# Shaping a minibinder to the sheet of a YueH-like protein

A tyrosine projects from the β-sheet of the YueH-like protein of Bacillaceae, offering a partner both an aromatic face and a hydroxyl group. Other aromatic and aliphatic side chains surround it, with lysines at the margins. A 69-residue helical minibinder is modelled against this surface. All structures here are predictions, and the statements about binding come from scoring their interfaces, not from measurement.

Target sequence: MKIRKNFLEGMEQKVYIYENKKDEFILIAVPDIQWSYSFTYDEDNIQTKLLESLQGRVSKETAGTLSSRIVQWTSEM

Starting binder: GIREALGFAIIQYAREGEEESPEFDALLDRFDDAIGKNPNANELDVDLSESMTAIEQLRKIIDAIEAAS

Co-folded model of the target and the binder:
């Protein structure tokens, strides 16, 4: 499991990234906002789905930044 | 499902303040093996509580997958 540190709204937030290569899914956990989300490698529109799941949990700006960084980090795996 | 339960356990792990736990990492390896052997278990519901440690939660998840195989 990989741990990434991100600065959102001037605060450090830990983003936990679990990858299961055999079953081809990824799980993201952000404990500071009590949020987790999983998706498969072949799933479409991941950024939109992340934004929808983050709706109401964080500001629109934070949801945009976090979803974009998650997509970038998981594409590099 | 199992993925939601795993997310719950990882959040609990983070709340406990440990960044590196060899025991939790070993349980993640066991989870990888268990779900790989029984991928149909992904839809199982596992009853988890915030009163449980992350180790207890992840162990319960693994036990449920293995019992269903």
């Amino acid at each position: 499991m990989k741990i990434r540190k991100n600065f959102l709204e001037g605060m450090e937030q830990k983003v936990y990234i679990y990858e299961n290569k055999k079953d081809e899914f990824i799980l993201i956990a952000v404990p500071d906002i009590q949020w987790s989300y999983s998706f498969t490698y072949d799933e479409d529109n991941i950024q939109t789905k992340l934004l929808e799941s983050l709706q109401g949990r964080v500001s629109k700006e934070t949801a945009g930044t976090l979803s974009s960084r998650i997509v970038q980090w998981t594409s590099e795996m | 499902g199992i993925r939601e339960a795993l997310g719950f356990a990882i959040i609990q792990y983070a709340r406990e303040g440990e960044e590196e736990s060899p025991e939790f990492d070993a349980l993640l390896d066991r989870f990888d093996d268990a779900i790989g052997k029984n991928p149909n278990a992904n839809e199982l519901d596992v009853d988890l509580s915030e009163s449980m440690t992350a180790i207890e939660q992840l162990r319960k998840i693994i036990d449920a997958i293995e019992a269903a195989s």

The tyrosine is target Y18. Binder L6, on helix 1, and L28 and F31, on helix 2, gather around it, while binder D32 hydrogen bonds to it. Helix 1 crosses the sheet from target F25 to target P31, and in the loop that follows, binder E19 forms a salt bridge with target K14.

Every substitution is made in the binder. Each variant is built on the current lead, initially the starting design, and its substitutions are kept only if it scores above that lead.

## 1. R3Y

The R3Y variant is predicted to bind more weakly than the current lead. Arginine lies against target F25 and S38, whereas tyrosine keeps only the F25 contact. A rigid ring seems less able than a long, flexible side chain to span these neighbouring strands.

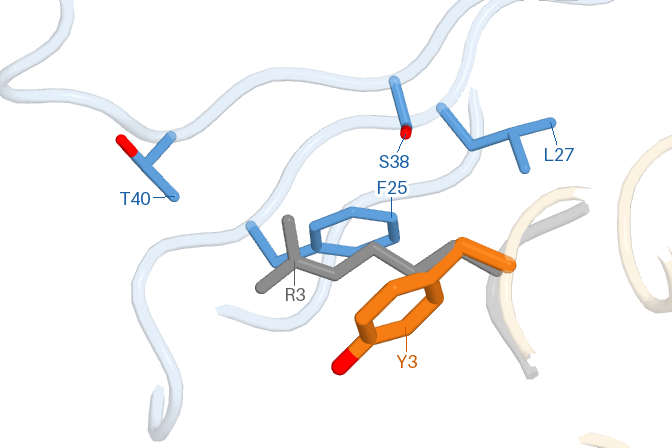
R3Y beside target F25, L27, S38 and T40, with the old side chain gray, the new one orange and target residues blue. Here and below, any dashes link polar atoms that lie close in one sampled model; a bond that most other predictions lack is treated as absent in the text.

## 2. L28Y+I35Q

L28Y+I35Q scores far below the current lead. Binder L28 normally rests against target M1 and Y18, and I35 grazes target N20 and D23. The variant cannot be placed reliably, so its contacts are unknown. Tyrosine may crowd the interface, or glutamine may remove useful nonpolar surface.

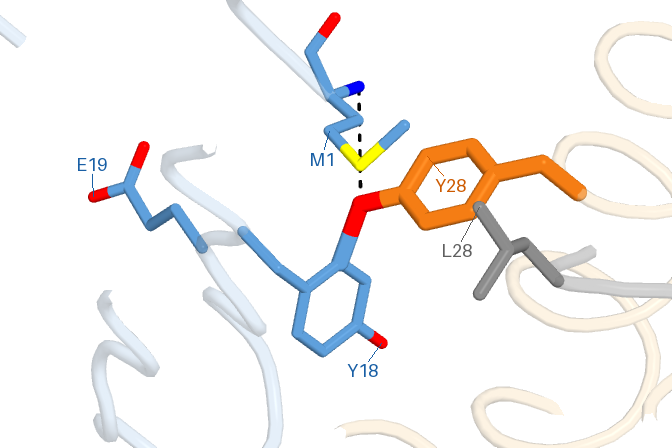
L28Y with target M1, Y18 and E19.

## 3. E19Y+D32E

With E19Y+D32E, predicted binding is essentially unchanged. Tyrosine still meets target K14 but cannot form the salt bridge. Glutamate, one methylene longer than aspartate, loses the hydrogen bond to target Y18. A new contact between binder F31 and target F25 may offset these losses.

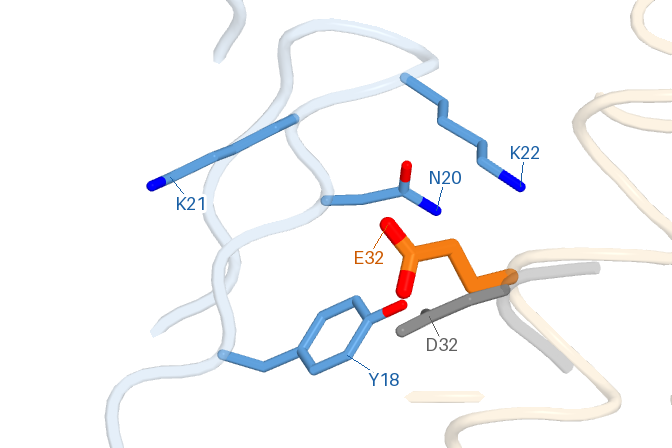
D32E near target Y18, N20, K21 and K22.

## 4. R3V+G7A

R3V+G7A scores below the current lead. Valine reaches target F25 but not S38, and alanine adds a methyl group against target L27. Farther along the helix, binder I10 loses target A29 and binder I11 loses target Q34. The methyl may prop the helix away from the sheet, although its effect is not isolated.

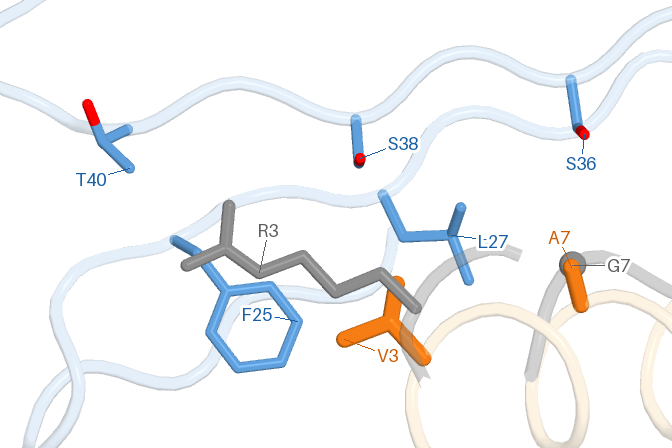
R3V+G7A facing target F25, L27, S36, S38 and T40.

## 5. R3K+L28F

The R3K+L28F variant scores about level with the current lead. Lysine, long and positive like arginine, preserves the contacts with target F25 and S38. Phenylalanine takes over those of leucine with target M1 and Y18. Binder I11 loses target Q34 and binder Y13 loses target M1, at no evident net cost.

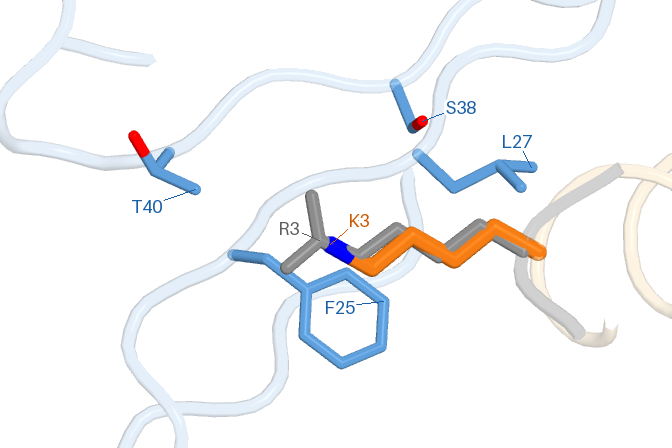
R3K alongside target F25, L27, S38 and T40.

## 6. G36A

G36A makes no appreciable difference to predicted binding. Glycine only skims target K22 and D23, while alanine makes fuller contact with K22. A methyl group against a flexible loop lysine probably buries too little surface to matter.

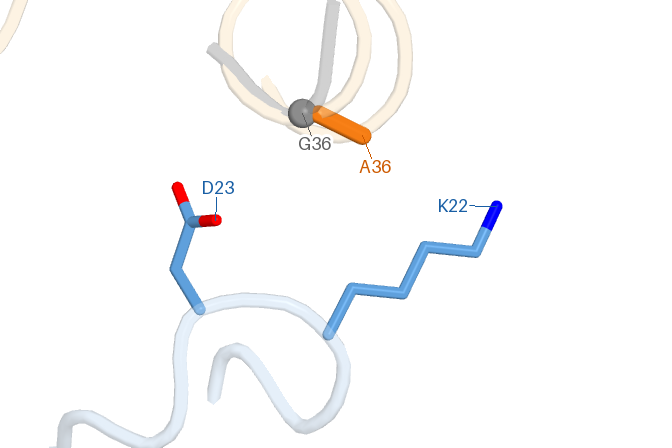
G36A next to target K22 and D23.

## 7. L6I+E19W

Weaker binding is predicted for L6I+E19W. Isoleucine, which branches closer to the backbone than leucine, retains target Y18 but loses L27. Tryptophan lies against target K5 and K14, giving up the salt bridge.

The whole binder shifts: its I10 trades target Y16 and A29 for Y18 and L27, its R3 leaves target S38, and its G17 gains a backbone hydrogen bond to target K14. Either substitution could drive this rearrangement.

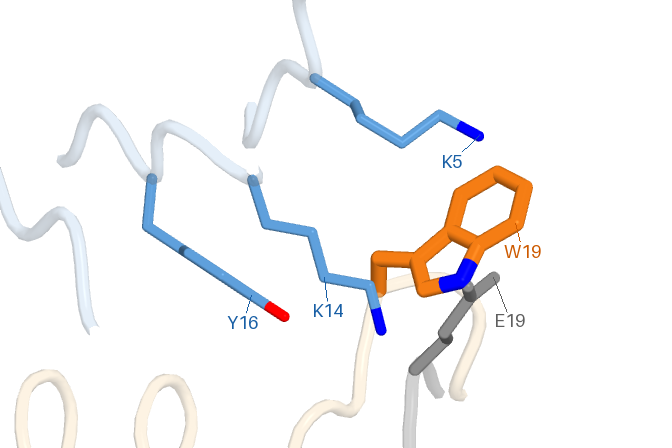
E19W with target K5, K14 and Y16.

## 8. I11R+D32A

I11R+D32A is predicted to bind more weakly. Arginine hydrogen bonds to target S36 but abandons isoleucine's contacts with target P31 and Q34. Alanine cannot hydrogen bond to target Y18. Binder R3 and I10 also lose target S38 and A29, respectively. The gains, which include a salt bridge from binder D33 to target K22, apparently fail to compensate.

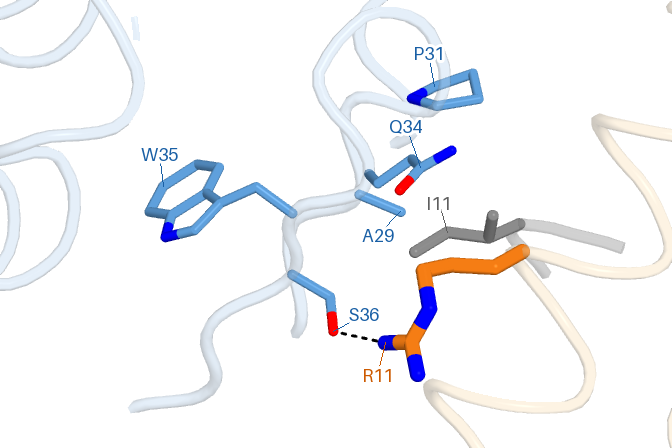
I11R among target A29, P31, Q34, W35 and S36.

## 9. A14Q

On its own, A14Q scores below the current lead. Both alanine and glutamine sit against target Y16 and P31, so the contacts alone do not explain the result. The space may be too confined for a larger, polar side chain.

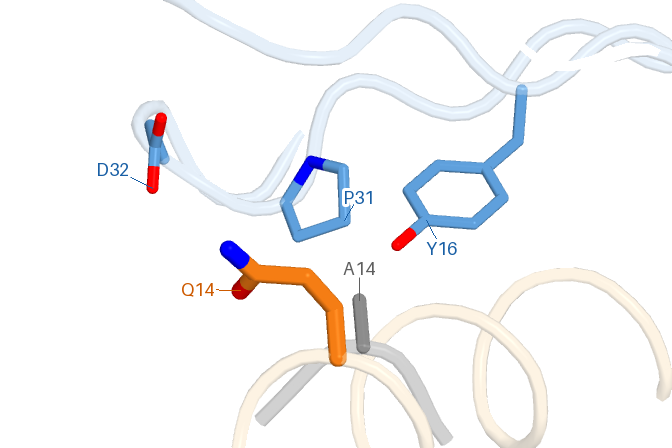
A14Q beside target Y16, P31 and D32.

## 10. I10Y+F24L

The I10Y+F24L variant is predicted to bind much more weakly, and no dependable arrangement of the complex emerges. In the current lead, binder I10 nestles among target M1, Y16 and A29, while binder F24 merely brushes M1. Tyrosine plausibly overfills this central site, though shrinking F24 could also disturb the binder's own packing.

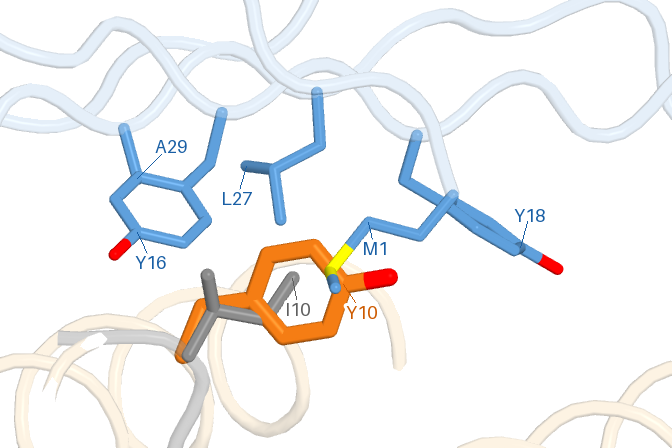
I10Y amid target M1, Y16, Y18, L27 and A29.

## 11. A14G+I55E

A14G+I55E scores far above the current lead and replaces it. Glycine makes only glancing contact with target Y16 and P31, where alanine sat firmly. Binder position 55, on helix 4, has no persistent target contact before or after.

These contacts do not account for the gain. Removing the methyl may let helix 1 settle closer to the sheet, which would agree with the result for A14Q. However, I55E could act through the binder's fold or charge, so neither substitution earns sole credit.

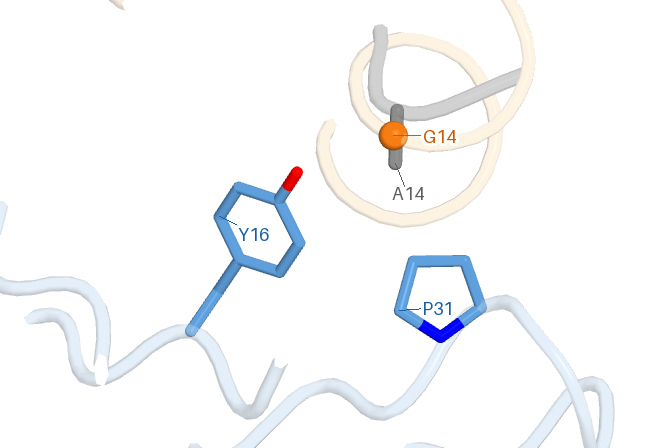
A14G opposite target Y16 and P31.

## 12. L6Y+I11H

Adding L6Y+I11H gives a variant that scores far below the new lead. Binder L6 had joined target Y18 and L27, and binder I11 had covered target P31, Q34 and, in this lead, W35. The variant's placement is too uncertain to assign contacts. Flat, more polar rings may fit poorly at one or both of these sites.

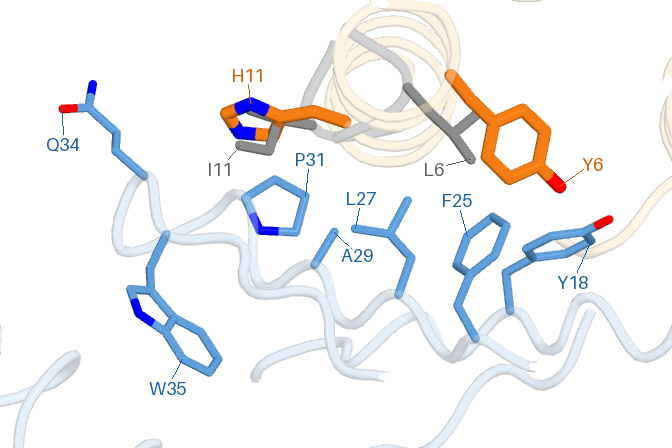
L6Y+I11H with target Y18, F25, L27, A29, P31, Q34 and W35.

## 13. R3I+G7F

Much weaker binding is predicted for R3I+G7F. Isoleucine keeps target F25 and exchanges S38 for L27. Phenylalanine spreads over target L27, S36, Y37 and S38, and binder E20 gains target I3. Yet binder I10 loses target A29, and binder I11 loses target Q34 and W35. The ring may act as a wedge, making local contacts while displacing the rest of the helix.

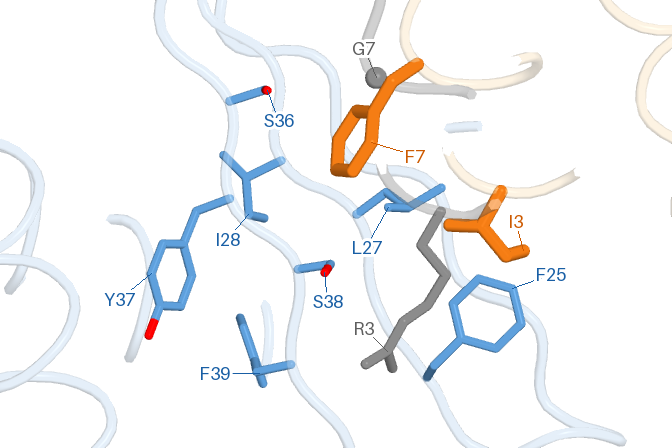
R3I+G7F near target F25, L27, I28, S36, Y37, S38 and F39.

## 14. R3Q+E18H

R3Q+E18H scores below the current lead. Glutamine retains target F25 and S38 and adds a hydrogen bond to S38. Histidine makes a backbone hydrogen bond to target Y16, which glutamate scarcely reached. Nothing in these contacts explains the decline. Losing the positive charge at binder position 3 is one possible cause, consistent with the tolerance of lysine.

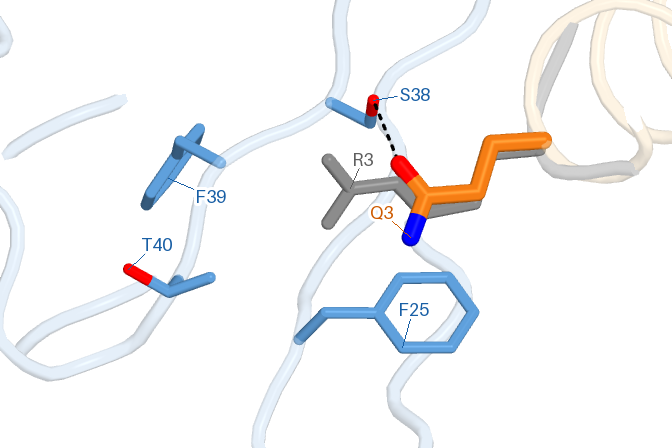
R3Q beside target F25, S38, F39 and T40.

## 15. G7A+K37R

The G7A+K37R variant is predicted to bind more weakly. Neither residue at binder position 37 engages the target steadily. Alanine again presses on target L27, and although binder E18 gains a backbone hydrogen bond to target Y16, binder R3 loses target S38 and binder I11 loses target Q34 and W35. Each variant replacing G7 has cost I11 some contact, suggesting that the helix needs clearance here.

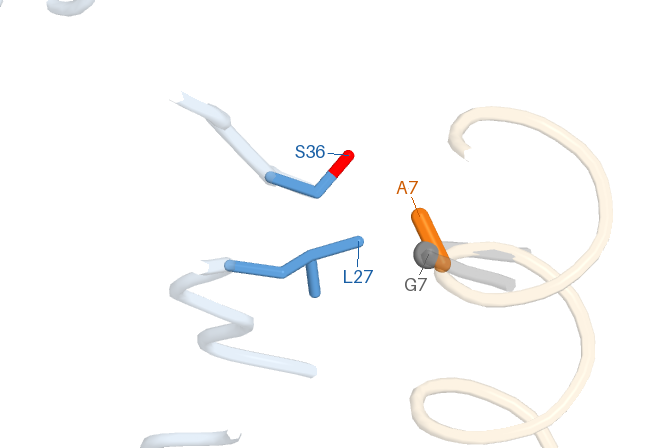
G7A facing target L27 and S36.

## 16. E18M+E20S

E18M+E20S is predicted to bind more tightly and becomes the current lead. Binder M18 turns a faint contact with target Y16 into a backbone hydrogen bond, and binder E19 now reaches target I3. Position 20 still has no regular partner on the target.

A backbone bond to Y16 also appears in variants 14 and 15, so it does not guarantee a gain. Removing glutamates from this very acidic loop may ease internal repulsion and help it lie along the sheet.

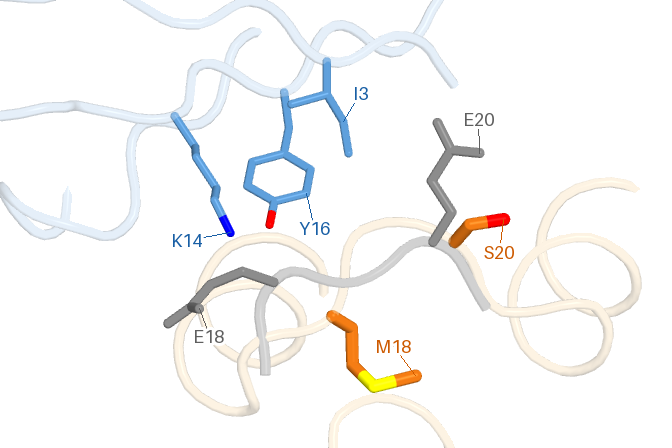
E18M+E20S with target I3, K14 and Y16.

## 17. I35L

I35L scores above the current lead and is carried forward. Isoleucine lightly touches target N20 and D23, whereas leucine settles against target D23 and F25. The side chains are isomers, so this isolated substitution tests shape at constant size. Moving the branch outward probably brings nonpolar surface up to the F25 ring, and leucine's greater helix propensity may also help.

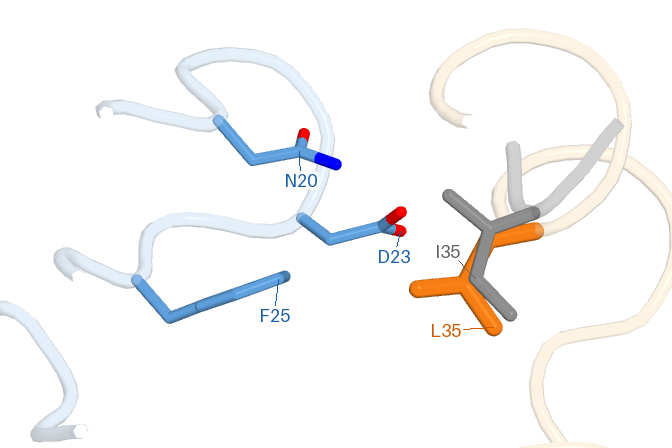
I35L near target N20, D23 and F25.

## 18. G36R

With G36R, the binder is predicted to bind more weakly. Where glycine hardly met the target, arginine lies against target K22, bringing positive charges together. Since alanine contacts the same lysine without penalty in variant 6, repulsion is a likely cause, though bulk may contribute.

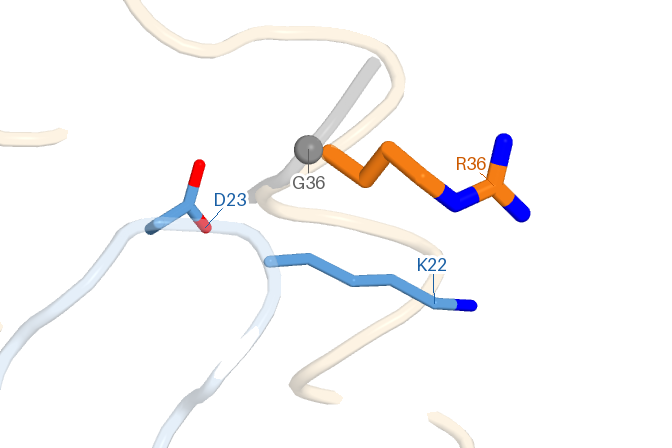
G36R next to target K22 and D23.

## What the target wants from a binder

The best design is variant 17, which carries A14G+E18M+E20S+I35L+I55E. It scores far above the starting design, and its interface is predicted with confidence.

Final binder: GIREALGFAIIQYGREGMESSPEFDALLDRFDDALGKNPNANELDVDLSESMTAEEQLRKIIDAIEAAS

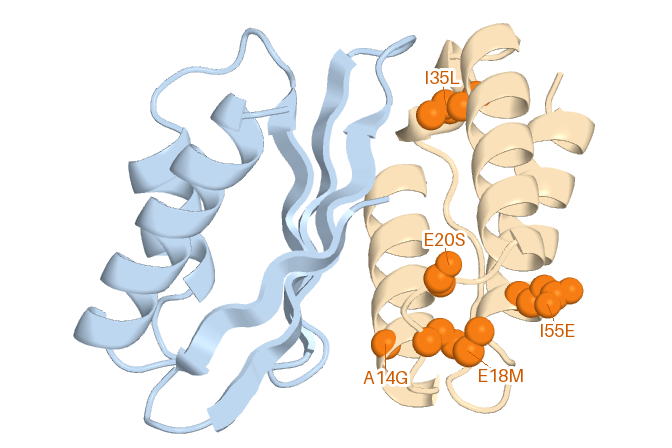
The final complex, with the target pale blue, the binder pale orange and side chains that differ from the start as orange spheres.

The predictions favor a helix that lays aliphatic side chains across the sheet: binder L6 against target Y18 and L27, I10 against target M1, Y16 and A29, and I11 against target P31, Q34 and W35. Glycine at binder positions 7 and 14 appears to permit a close approach. Position 3 fares best with a long, positive side chain spanning target F25 and S38.

On helix 2, the favored design surrounds target Y18 with hydrophobic residues at positions 28 and 31, and extends L35 to target F25. Binder D32 hydrogen bonds to target Y18 and N20, while a less acidic loop meets target Y16 and keeps the salt bridge from E19 to target K14. The polar contacts of E19 and D32 seem replaceable, at least when changed together.

The predictions disfavor larger side chains at binder positions 7 and 14, polar rings in the aliphatic row of helix 1 or at position 28, and positive charge beside target K22, although several of these cautions rest on paired substitutions. Above all, they favor keeping the whole helix seated on the sheet over adding contacts at any one position.